Student: How does an antibody grip a surface where exposed aromatic and aliphatic side chains lie among charges of both signs? That is the problem at this site on human lysosomal thioesterase PPT2.

The target sequence is: SYKPVIVVHGLFDSSYSFRHLLEYINETHPGTVVTVLDLFDGRESLRPLWEQVQGFREAVVPIMAKAPQGVHLICYSQGGLVCRALLSVMDDHNVDSFISLSSPQMGQYGDTDYLKWLFPTSMRSNLYRICYSPWGQEFSICNYWHDPHHDDLYLNASSFLALINGERDHPNATVWRKNFLRVGHLVLIGGPDDGVITPWQSSFFGFYDANETVLEMEEQLVYLRDSFGLKTLLARGAIVRCPMAGISHTAWHSNRTLYETCIEPWLS

The starting antibody Fv is: VH: QVQLVQSGAEVKKPGSSVKVSCKASGGTFSDYAISWVRQAPGQGLEYLGYIIPIFGIAKYNEKFKGRVTITADKSTSTAYMELSSLRSEDTAVYYCARGPGFSDYWSGYFDYWGQGTMVTVSS VL: DVVMTQSPLSLPVTLGQPASISCRSSQSLVYRDGNTYLYWFQQRPGQSPRRLIYKVSNRDSGVPDRFSGSGSGTDFTLKISRVEAEDVGVYYCMQGTHRPYTFGQGTKLEIK

Backbone model:
């Protein structure tokens, strides 16, 4: 029998968005128990990411307890950050595959068409003033906003991303790294035609330097210092990179070829 | 020039509820938090909570333990504060005020106030 | 909750003389972004509050330059260089660094 699958949705999203993904899993892995967590739906996805992590933790505990052989996580967009934080804070998780569907793992710095309706009067060059304030940090979008031109503000004021990345000192950082390293595989999915995640390489732990040149995962300080375990995971052969062109941000969970290529092999 | 116009005075019995409205004009309603602050007779100011109309997200001062509900209607540019299980100590003037926003957060933080709505709770 | 303590609570002042109002917070109001979210409001008799000063020392538009704010950390001051009759009212400080937002208890300025 197959390990249970837990699905965590993204910003302004709900469990219904994953109906096609559920169909694909049923076809290729019949009998698999799939739970799409119905928490922080729609506008509730704007709540601080640490609040979301706490709520999702409470929901996954009984699911994991009923499956001592392990579970898989499929986490979409903002949900991938929630899931990575879950893996860090849970010393007793039993996640085999953590599948990250086009998630802004190193942050977001984009005036994308999708996000412009959230910030219609602001440009990315000015959002640091809002997002790094005490007001802005109450909203999930600002918890992973990463302005490469104001790195000092990001490092000091980010209440979520800078902490789970080990970019700002935290008393739990060593424990978080240990917990995250318990995952069997980290499957990174994304692509250049996403249209929302900016840079799209954030889904693969790449990000802009101060000149907006993308540095890949292996060039990032968090990788080089092995701050939360990326270097260790890569050395184990546990990181799978599955880029795919031609997929827009809202289509990752409803593209059969993407599922068959990037997701299906990891649902043992 | 932003204006916040509130509904009129109310007299209520203990145990009932009151819903005060706050209509915004002259600015971007949906981008700014609309906050609620009260002032008991002869007393200072007390923060109740806010809503951000564009997101529909409300957040409350824990002191009110689920008695306050703040909502917004973007189509009419109106925010509402409902306080339930009224007590005599809830007698106060209730103000709405513009809080922080996503366009110009420096100018938020109660830069514009409504005229106030007197709520009197008596038997 | 962050406690905001004002001093004095009652401030009788002769017209044309300076006035000074102190506000002290129970915690630092410096946020991790380097900003200090401390505000001053004026409430004239029978009116709604009006913001005078934002972020410690910045006057709002239309506020006379006789009003000034200063301070850092936990200690803040509102000064009126020359009190005029229209300045009668209650003055409140407020912090926006920590939730919930909290106000000082108020300082009633009167002309003696």
């Amino acid at each position: 029998s197959y390990k249970p699958v837990i699905v965590v949705h993204g910003l302004f999203d709900s469990s219904y968005s994953f109906r096609h993904l559920l169909e694909y899993i049923n076809e290729t892995h019949p009998g698999t128990v799939v739970t799409v967590l119905d928490l922080f739906d729609g506008r509730e996805s704007l709540r601080p990411l640490w609040e979301q992590v706490q709520g999702f933790r409470e929901a996954v505990v009984p699911i994991m307890a009923k499956a001592p052989q392990g579970v898989h996580l499929i986490c979409y967009s903002q949900g991938g950050l929630v899931c990575r934080a879950l893996l860090s804070v849970m010393d007793d998780h039993n996640v085999d595959s953590f599948i990250s569907l086009s998630s802004p793992q190193m942050g977001q710095y984009g005036d994308t068409d999708y996000l412009k309706w959230l910030f219609p009067t602001s440009m990315r060059s000015n959002l640091y003033r809002i997002c790094y304030s005490p007001w802005g940090q109450e909203f999930s979008i600002c918890n992973y906003w990463h302005d490469p031109h104001h790195d000092d503000l990001y490092l000091n004021a980010s209440s979520f991303l800078a902490l789970i990345n080990g970019e700002r000192d935290h008393p739990n950082a060593t424990v978080w790294r240990k917990n995250f390293l318990r995952v069997g595989h980290l499957v990174l999915i994304g692509g250049p035609d996403d249209g929302v995640i900016t840079p799209w390489q954030s889904s693969f732990f790449g990000f802009y330097d101060a000149n907006e040149t993308v540095l890949e995962m292996e060039e990032q300080l968090v990788y080089l210092r092995d701050s939360f375990g990326l270097k260790t995971l890569l050395a184990r052969g546990a990181i799978v990179r599955c880029p795919m062109a031609g997929i827009s941000h809202t289509a990752w969970h409803s593209n059969r070829t993407l599922y068959e290529t990037c997701i299906e092999p990891w649902l043992s | 020039q932003v204006q916040l116009v509130q509904s009129g005075a109310e007299v209520k019995k203990p145990g009932s509820s009151v819903k005060v409205s706050c209509k915004a004009s002259g600015g971007t309603f949906s981008d700014y938090a609309i906050s609620w602050v009260r002032q008991a007779p002869g007393q200072g100011l007390e923060y109740l909570g806010y809503i951000i109309p564009i997101f529909g997200i409300a957040k409350y001062n824990e002191k009110f333990k689920g008695r306050v509900t703040i909502t917004a209607d973007k189509s009419t540019s109106t925010a509402y504060m409902e306080l339930s299980s009224l007590r005599s100590e809830d007698t106060a003037v209730y103000y709405c005020a513009r809080g922080p926003g996503f366009s110009d957060y420096w100018s938020g933080y109660f830069d514009y106030w409504g005229q106030g709505t007197m709520v009197t709770v008596s038997s | 909750d962050v406690v905001m303590t004002q001093s004095p609570l009652s401030l009788p002042v002769t017209l044309g003389q300076p006035a000074s109002i102190s506000c002290r917070s129970s915690q630092s109001l410096v946020y991790r972004d380097g900003n200090t979210y401390l505000y001053w409001f004026q409430q004239r008799p029978g009116q709604s509050p009006r913001r005078l000063i934002y972020k410690v020392s910045n006057r709002d538009s239309g506020v006379p330059d006789r009003f000034s704010g200063s301070g850092s950390g936990t200690d803040f001051t509102l000064k009126i260089s020359r009190v005029e009759a229209e300045d009668v009212g209650v003055y409140y400080c407020m912090q926006g660094t920590h939730r919930p937002y909290t106000f000082g208890q108020g300082t009633k300025l009167e002309i003696k």

Tutor: It has to cover the greasy patches while accommodating their polar neighbours. All structures and outcomes here are predictions, untested by experiment. H: and L: mark the binder's heavy and light chains, target residues have no prefix, and numbering is sequential along each chain. Each candidate modifies the best design so far, the incumbent.

Student: At the start, H:I54 grazes W117, H:S103 hydrogen-bonds to T121, and H:S107 has no lasting contact. Do H:I54→M, H:S103→P and H:S107→E strengthen or weaken the complex?

Tutor: They weaken the predicted complex. Methionine reaches L118, but the T121 bond disappears, and neighbouring H:F102 loses S122 and F139. Proline may constrain CDR-H3, the third heavy-chain binding loop, unfavourably.

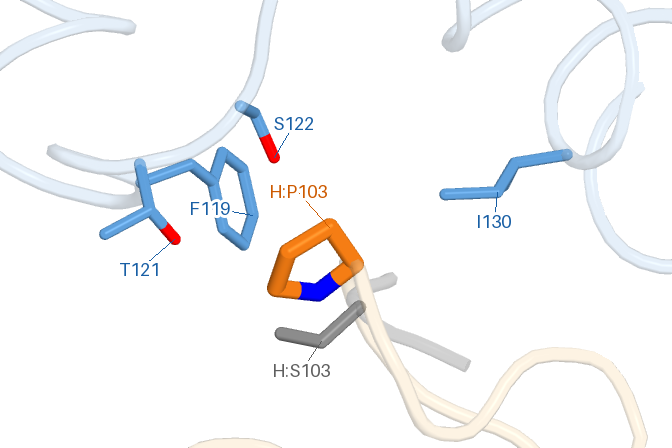
H:S103→P near F119, T121, S122 and I130, with the old side chain gray, the new one orange and target residues blue. Here and below, any dashes link polar atoms that lie close in one sampled model; the description keeps to bonds found in a majority of the models.

Student: Suppose H:I54→M and H:S107→E come with H:G101→S, where glycine skims I130 and W135. Is that a stronger or weaker binder?

Tutor: A stronger one, by prediction, and it becomes the incumbent. Methionine rests on P120, while glutamate lies against I130 and hydrogen-bonds to S133. These contacts may help, although no substitution is tested alone.

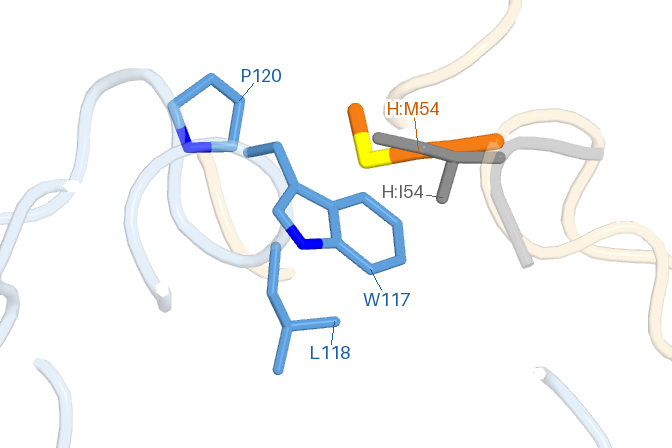
H:I54→M beside W117, L118 and P120.

Student: H:D31 has no stable partner, H:K59 forms a salt bridge with E138, and the H:S103 backbone bonds to T121. What do H:D31→Y, H:K59→R and H:S103→T do to affinity?

Tutor: They leave predicted affinity about the same, so the incumbent stays. Tyrosine covers L118 and P120, and arginine pairs with E51 and E138. However, arginine also approaches positive R47, and the T121 bond goes, so gains and costs may cancel.

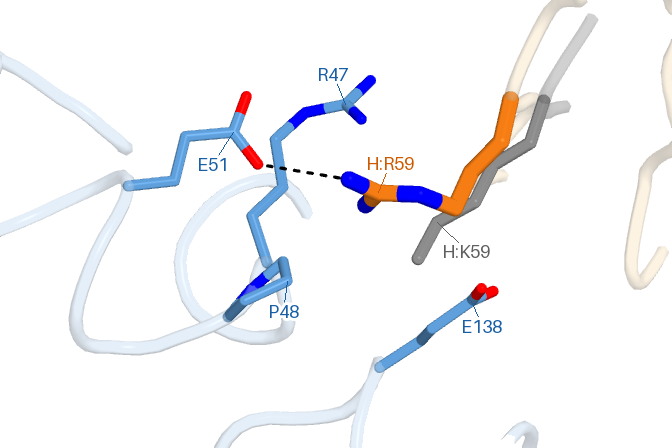
H:K59→R among R47, P48, E51 and E138.

Student: Does pairing H:D31→Y with L:G96→A, where glycine brushes P134, make the antibody bind more or less avidly?

Tutor: About equally avidly in the model, so neither is kept. Tyrosine bonds to the W117 backbone and meets P120, while alanine still only brushes P134. The loss of the bond between H:E107 and S133 may offset the gain.

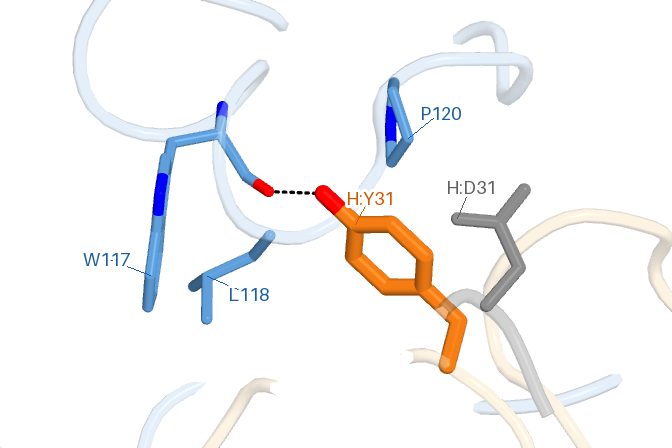
H:D31→Y beside W117, L118 and P120.

Student: How would H:S103→T alone change engagement, given serine's backbone bond to T121?

Tutor: Computed engagement is essentially unchanged, and serine stays. Threonine leans on F119 instead, perhaps an even trade between small hydroxyl-bearing residues.

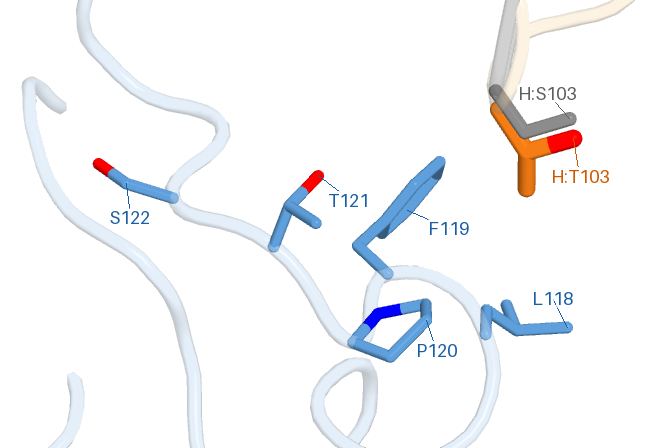
H:S103→T alongside the target stretch from L118 to S122.

Student: H:I57 sits against L46, and H:S101 lightly touches I130 and W135. Do H:I57→F and the reversion H:S101→G strengthen or weaken the complex?

Tutor: They slightly weaken the modelled complex and are dropped. Glycine's backbone bonds to W135, but phenylalanine leaves L46 for R47 and F139. The ring may suit this spot less than a branched aliphatic chain does, though the two effects are entangled.

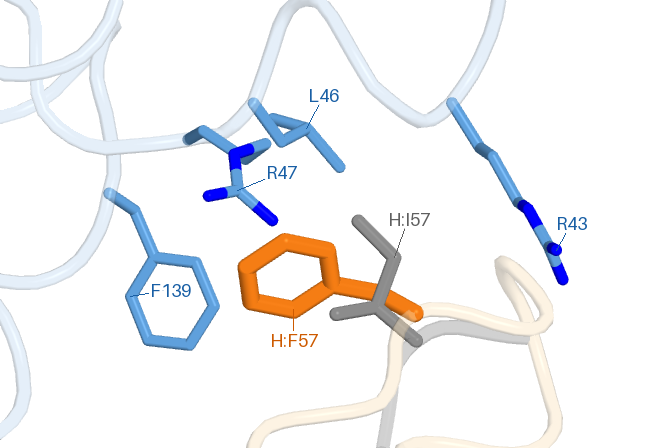
H:I57→F among R43, L46, R47 and F139.

Student: Now take H:D31→Y, H:K59→R, H:S101→G and L:G96→A. The aspartate is unengaged, lysine pairs with E138, serine skims I130 and W135, and the light-chain glycine skims P134. Stronger binder or weaker?

Tutor: Stronger, the prediction says, and all four enter the incumbent. Tyrosine bonds to the W117 backbone and covers P120, H:G101 bonds to W135, and arginine leaves E138 for P48. Alanine adds no evident contact. Elsewhere, H:D104 bonds to S122 and H:W106 meets R129. Each substitution also appears in a candidate that brings no gain, so the benefit seems to depend on the combination.

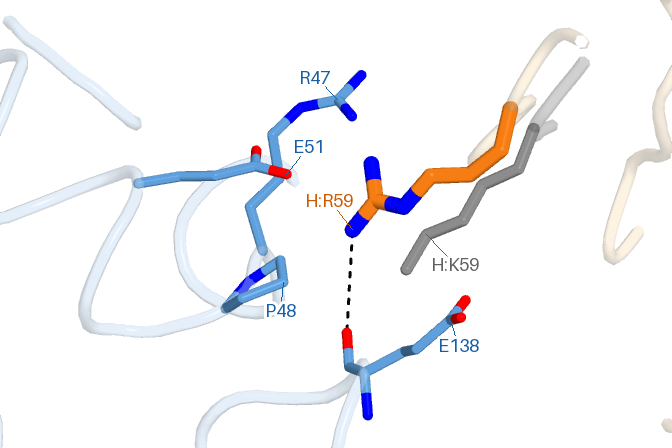
H:K59→R with R47, P48, E51 and E138.

Student: H:S103 now only grazes T121, S122 and I130. What does H:S103→T do to affinity here?

Tutor: It leaves expected affinity about where it is, and is not adopted. Threonine grazes the same residues, so its extra methyl group apparently finds little to cover.

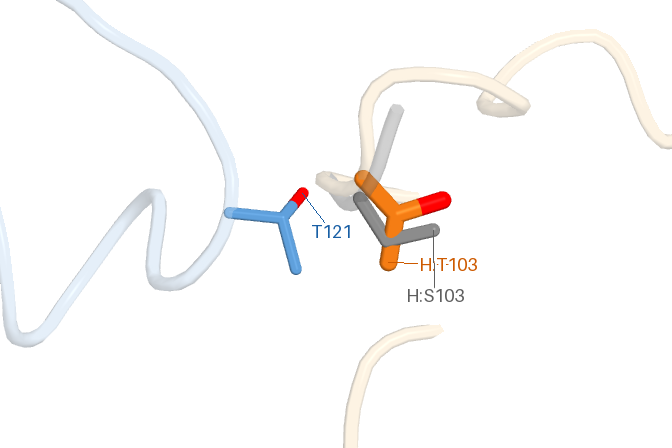
H:S103→T next to T121.

Student: H:Y31 holds W117 and P120, H:I57 touches L46, and H:R59 lies against P48. With H:Y31→D, H:I57→Y and H:R59→K, is binding more or less avid?

Tutor: Less avid in the prediction, so the incumbent stands. Lysine forms salt bridges with E51 and E138, but aspartate gives up the contacts at H:31, and the ring at H:57 again abandons L46 for R47 and F139. H:F102 also loses W135. Exposed charge pairs compete with water and may not repay that lost packing.

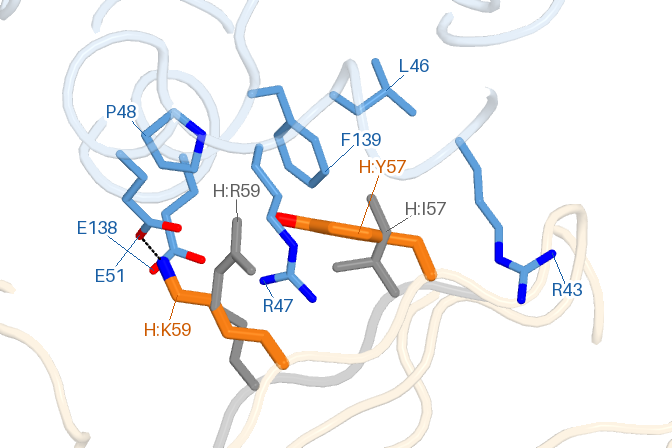
H:I57→Y and H:R59→K amid L46, R47, P48, E51, E138 and F139.

Student: L:T97 makes glancing contact with P134. How would L:T97→W change engagement?

Tutor: Modelled engagement hardly moves, and threonine remains. Even tryptophan only glances off P134, while heavy-chain contacts are both gained and lost. Extra bulk probably has little target surface within reach here.

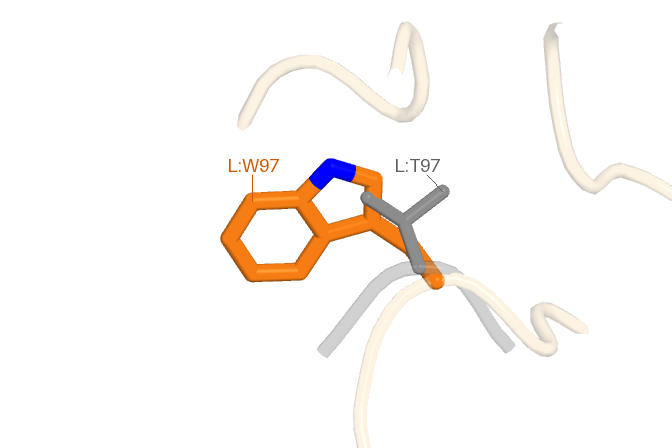
L:T97→W, with no target residue near enough to be drawn.

Student: H:S103 still skims T121, S122 and I130, and L:G34 has no persistent contact. Do H:S103→T and L:G34→A strengthen or weaken the complex?

Tutor: They slightly strengthen the predicted complex, and both are carried forward. The contacts are unchanged and do not explain it. Since threonine alone is neutral in this background, alanine or the pairing seems responsible, perhaps by steadying the light-chain loop.

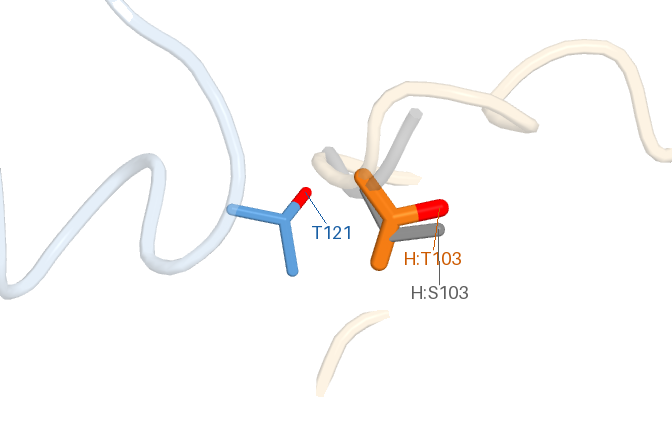
H:S103→T shown with T121.

Student: H:F102 nestles among F119, W135 and F139, while H:W106 spans R129, I130, S133 and W135. Do H:F102→L and H:W106→E give a stronger or weaker binder?

Tutor: A weaker one, as computed, so both aromatics stay. Leucine keeps F119 and F139 but loses W135, and glutamate scarcely reaches R129. Losing broad ring surfaces around W135 is the likely cost, though it cannot be divided between the substitutions.

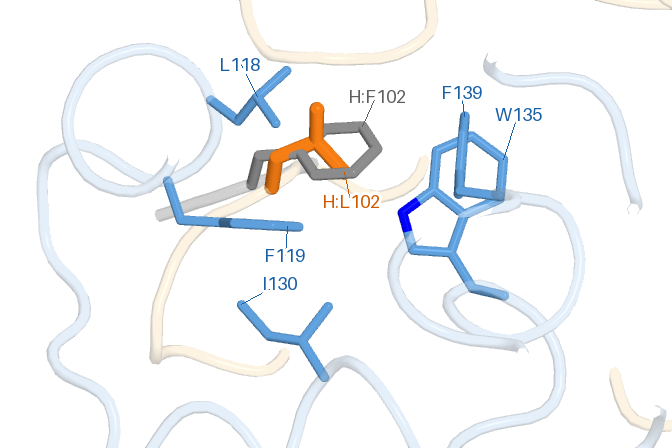
H:F102→L among L118, F119, I130, W135 and F139.

Student: L:Y101 just brushes W135. What does L:Y101→M do to affinity?

Tutor: Predicted affinity is much the same, and tyrosine is retained. Methionine makes no lasting contact, which suggests that this peripheral ring contributes little directly.

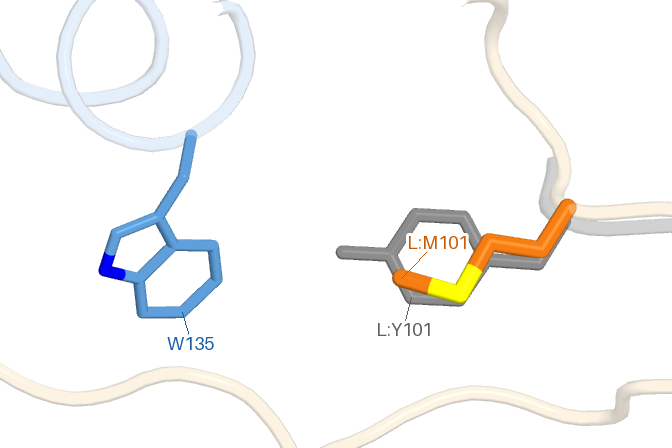
L:Y101→M near W135.

Student: H:Y50 rests on W135, H:R59 touches P48 and pairs with E51 near R47, and L:A34 has no regular partner. Do H:Y50→W, H:R59→K and L:A34→G make binding more or less avid?

Tutor: Slightly less avid in the model, so none is adopted. Tryptophan reaches F139 as well as W135, and lysine pairs with E138 in place of the contacts with P48 and E51. That exchange, the larger ring or restored glycine flexibility could each be responsible.

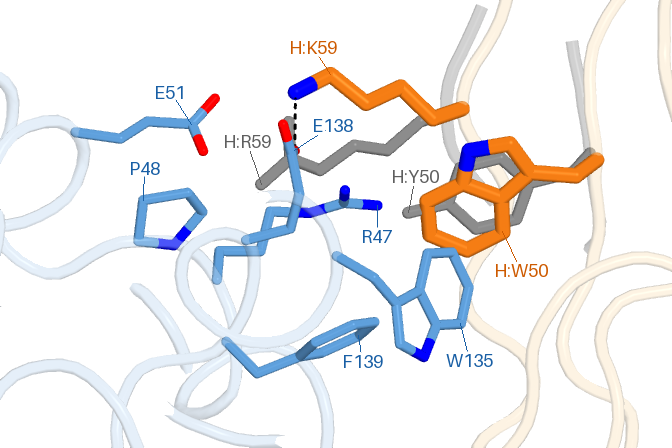
H:R59→K and H:Y50→W with R47, P48, E51, W135, E138 and F139.

Student: Which design comes out best overall?

Tutor: The one carrying H:D31→Y, H:I54→M, H:K59→R, H:S103→T, H:S107→E, L:G34→A and L:G96→A. It is predicted to be far better than the start, and its interface is modelled with confidence.

Its sequence is: VH: QVQLVQSGAEVKKPGSSVKVSCKASGGTFSYYAISWVRQAPGQGLEYLGYIIPMFGIARYNEKFKGRVTITADKSTSTAYMELSSLRSEDTAVYYCARGPGFTDYWEGYFDYWGQGTMVTVSS VL: DVVMTQSPLSLPVTLGQPASISCRSSQSLVYRDANTYLYWFQQRPGQSPRRLIYKVSNRDSGVPDRFSGSGSGTDFTLKISRVEAEDVGVYYCMQATHRPYTFGQGTKLEIK

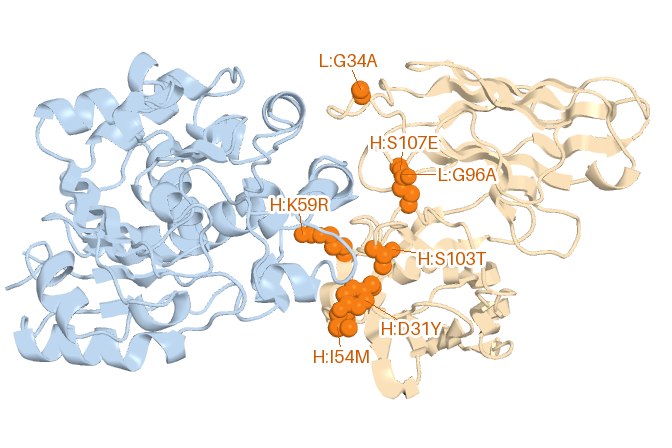
The final complex, with the target pale blue, the binder pale orange and side chains that differ from the start as orange spheres.

Student: What does this target want from a binder?

Tutor: The predictions favour hydrophobic cover around W135 and F139. Aromatic H:F102, H:W106 and H:Y50 supply it with H:A33, H:I52 and H:P100, while glycine at H:101 adds a backbone hydrogen bond. Along W117 to P120, they favour tyrosine at H:31, in the right combination, and nonpolar H:M54 and H:F55. Branched H:I57 suits L46.

At the rim, H:R59 pairs with E51 and L:R99 with E138, while L:Y31 and L:Y37 cover P134. Serine or threonine fits H:103, and alanine at L:34 may help indirectly. H:E107 ends without a stable contact, so its role is uncertain.

The changes to avoid, all judged from combined substitutions, are proline at H:103, aromatic rings at H:57, and removal of the rings at H:102 and H:106. Added bulk or salt bridges do not by themselves assure better predicted binding.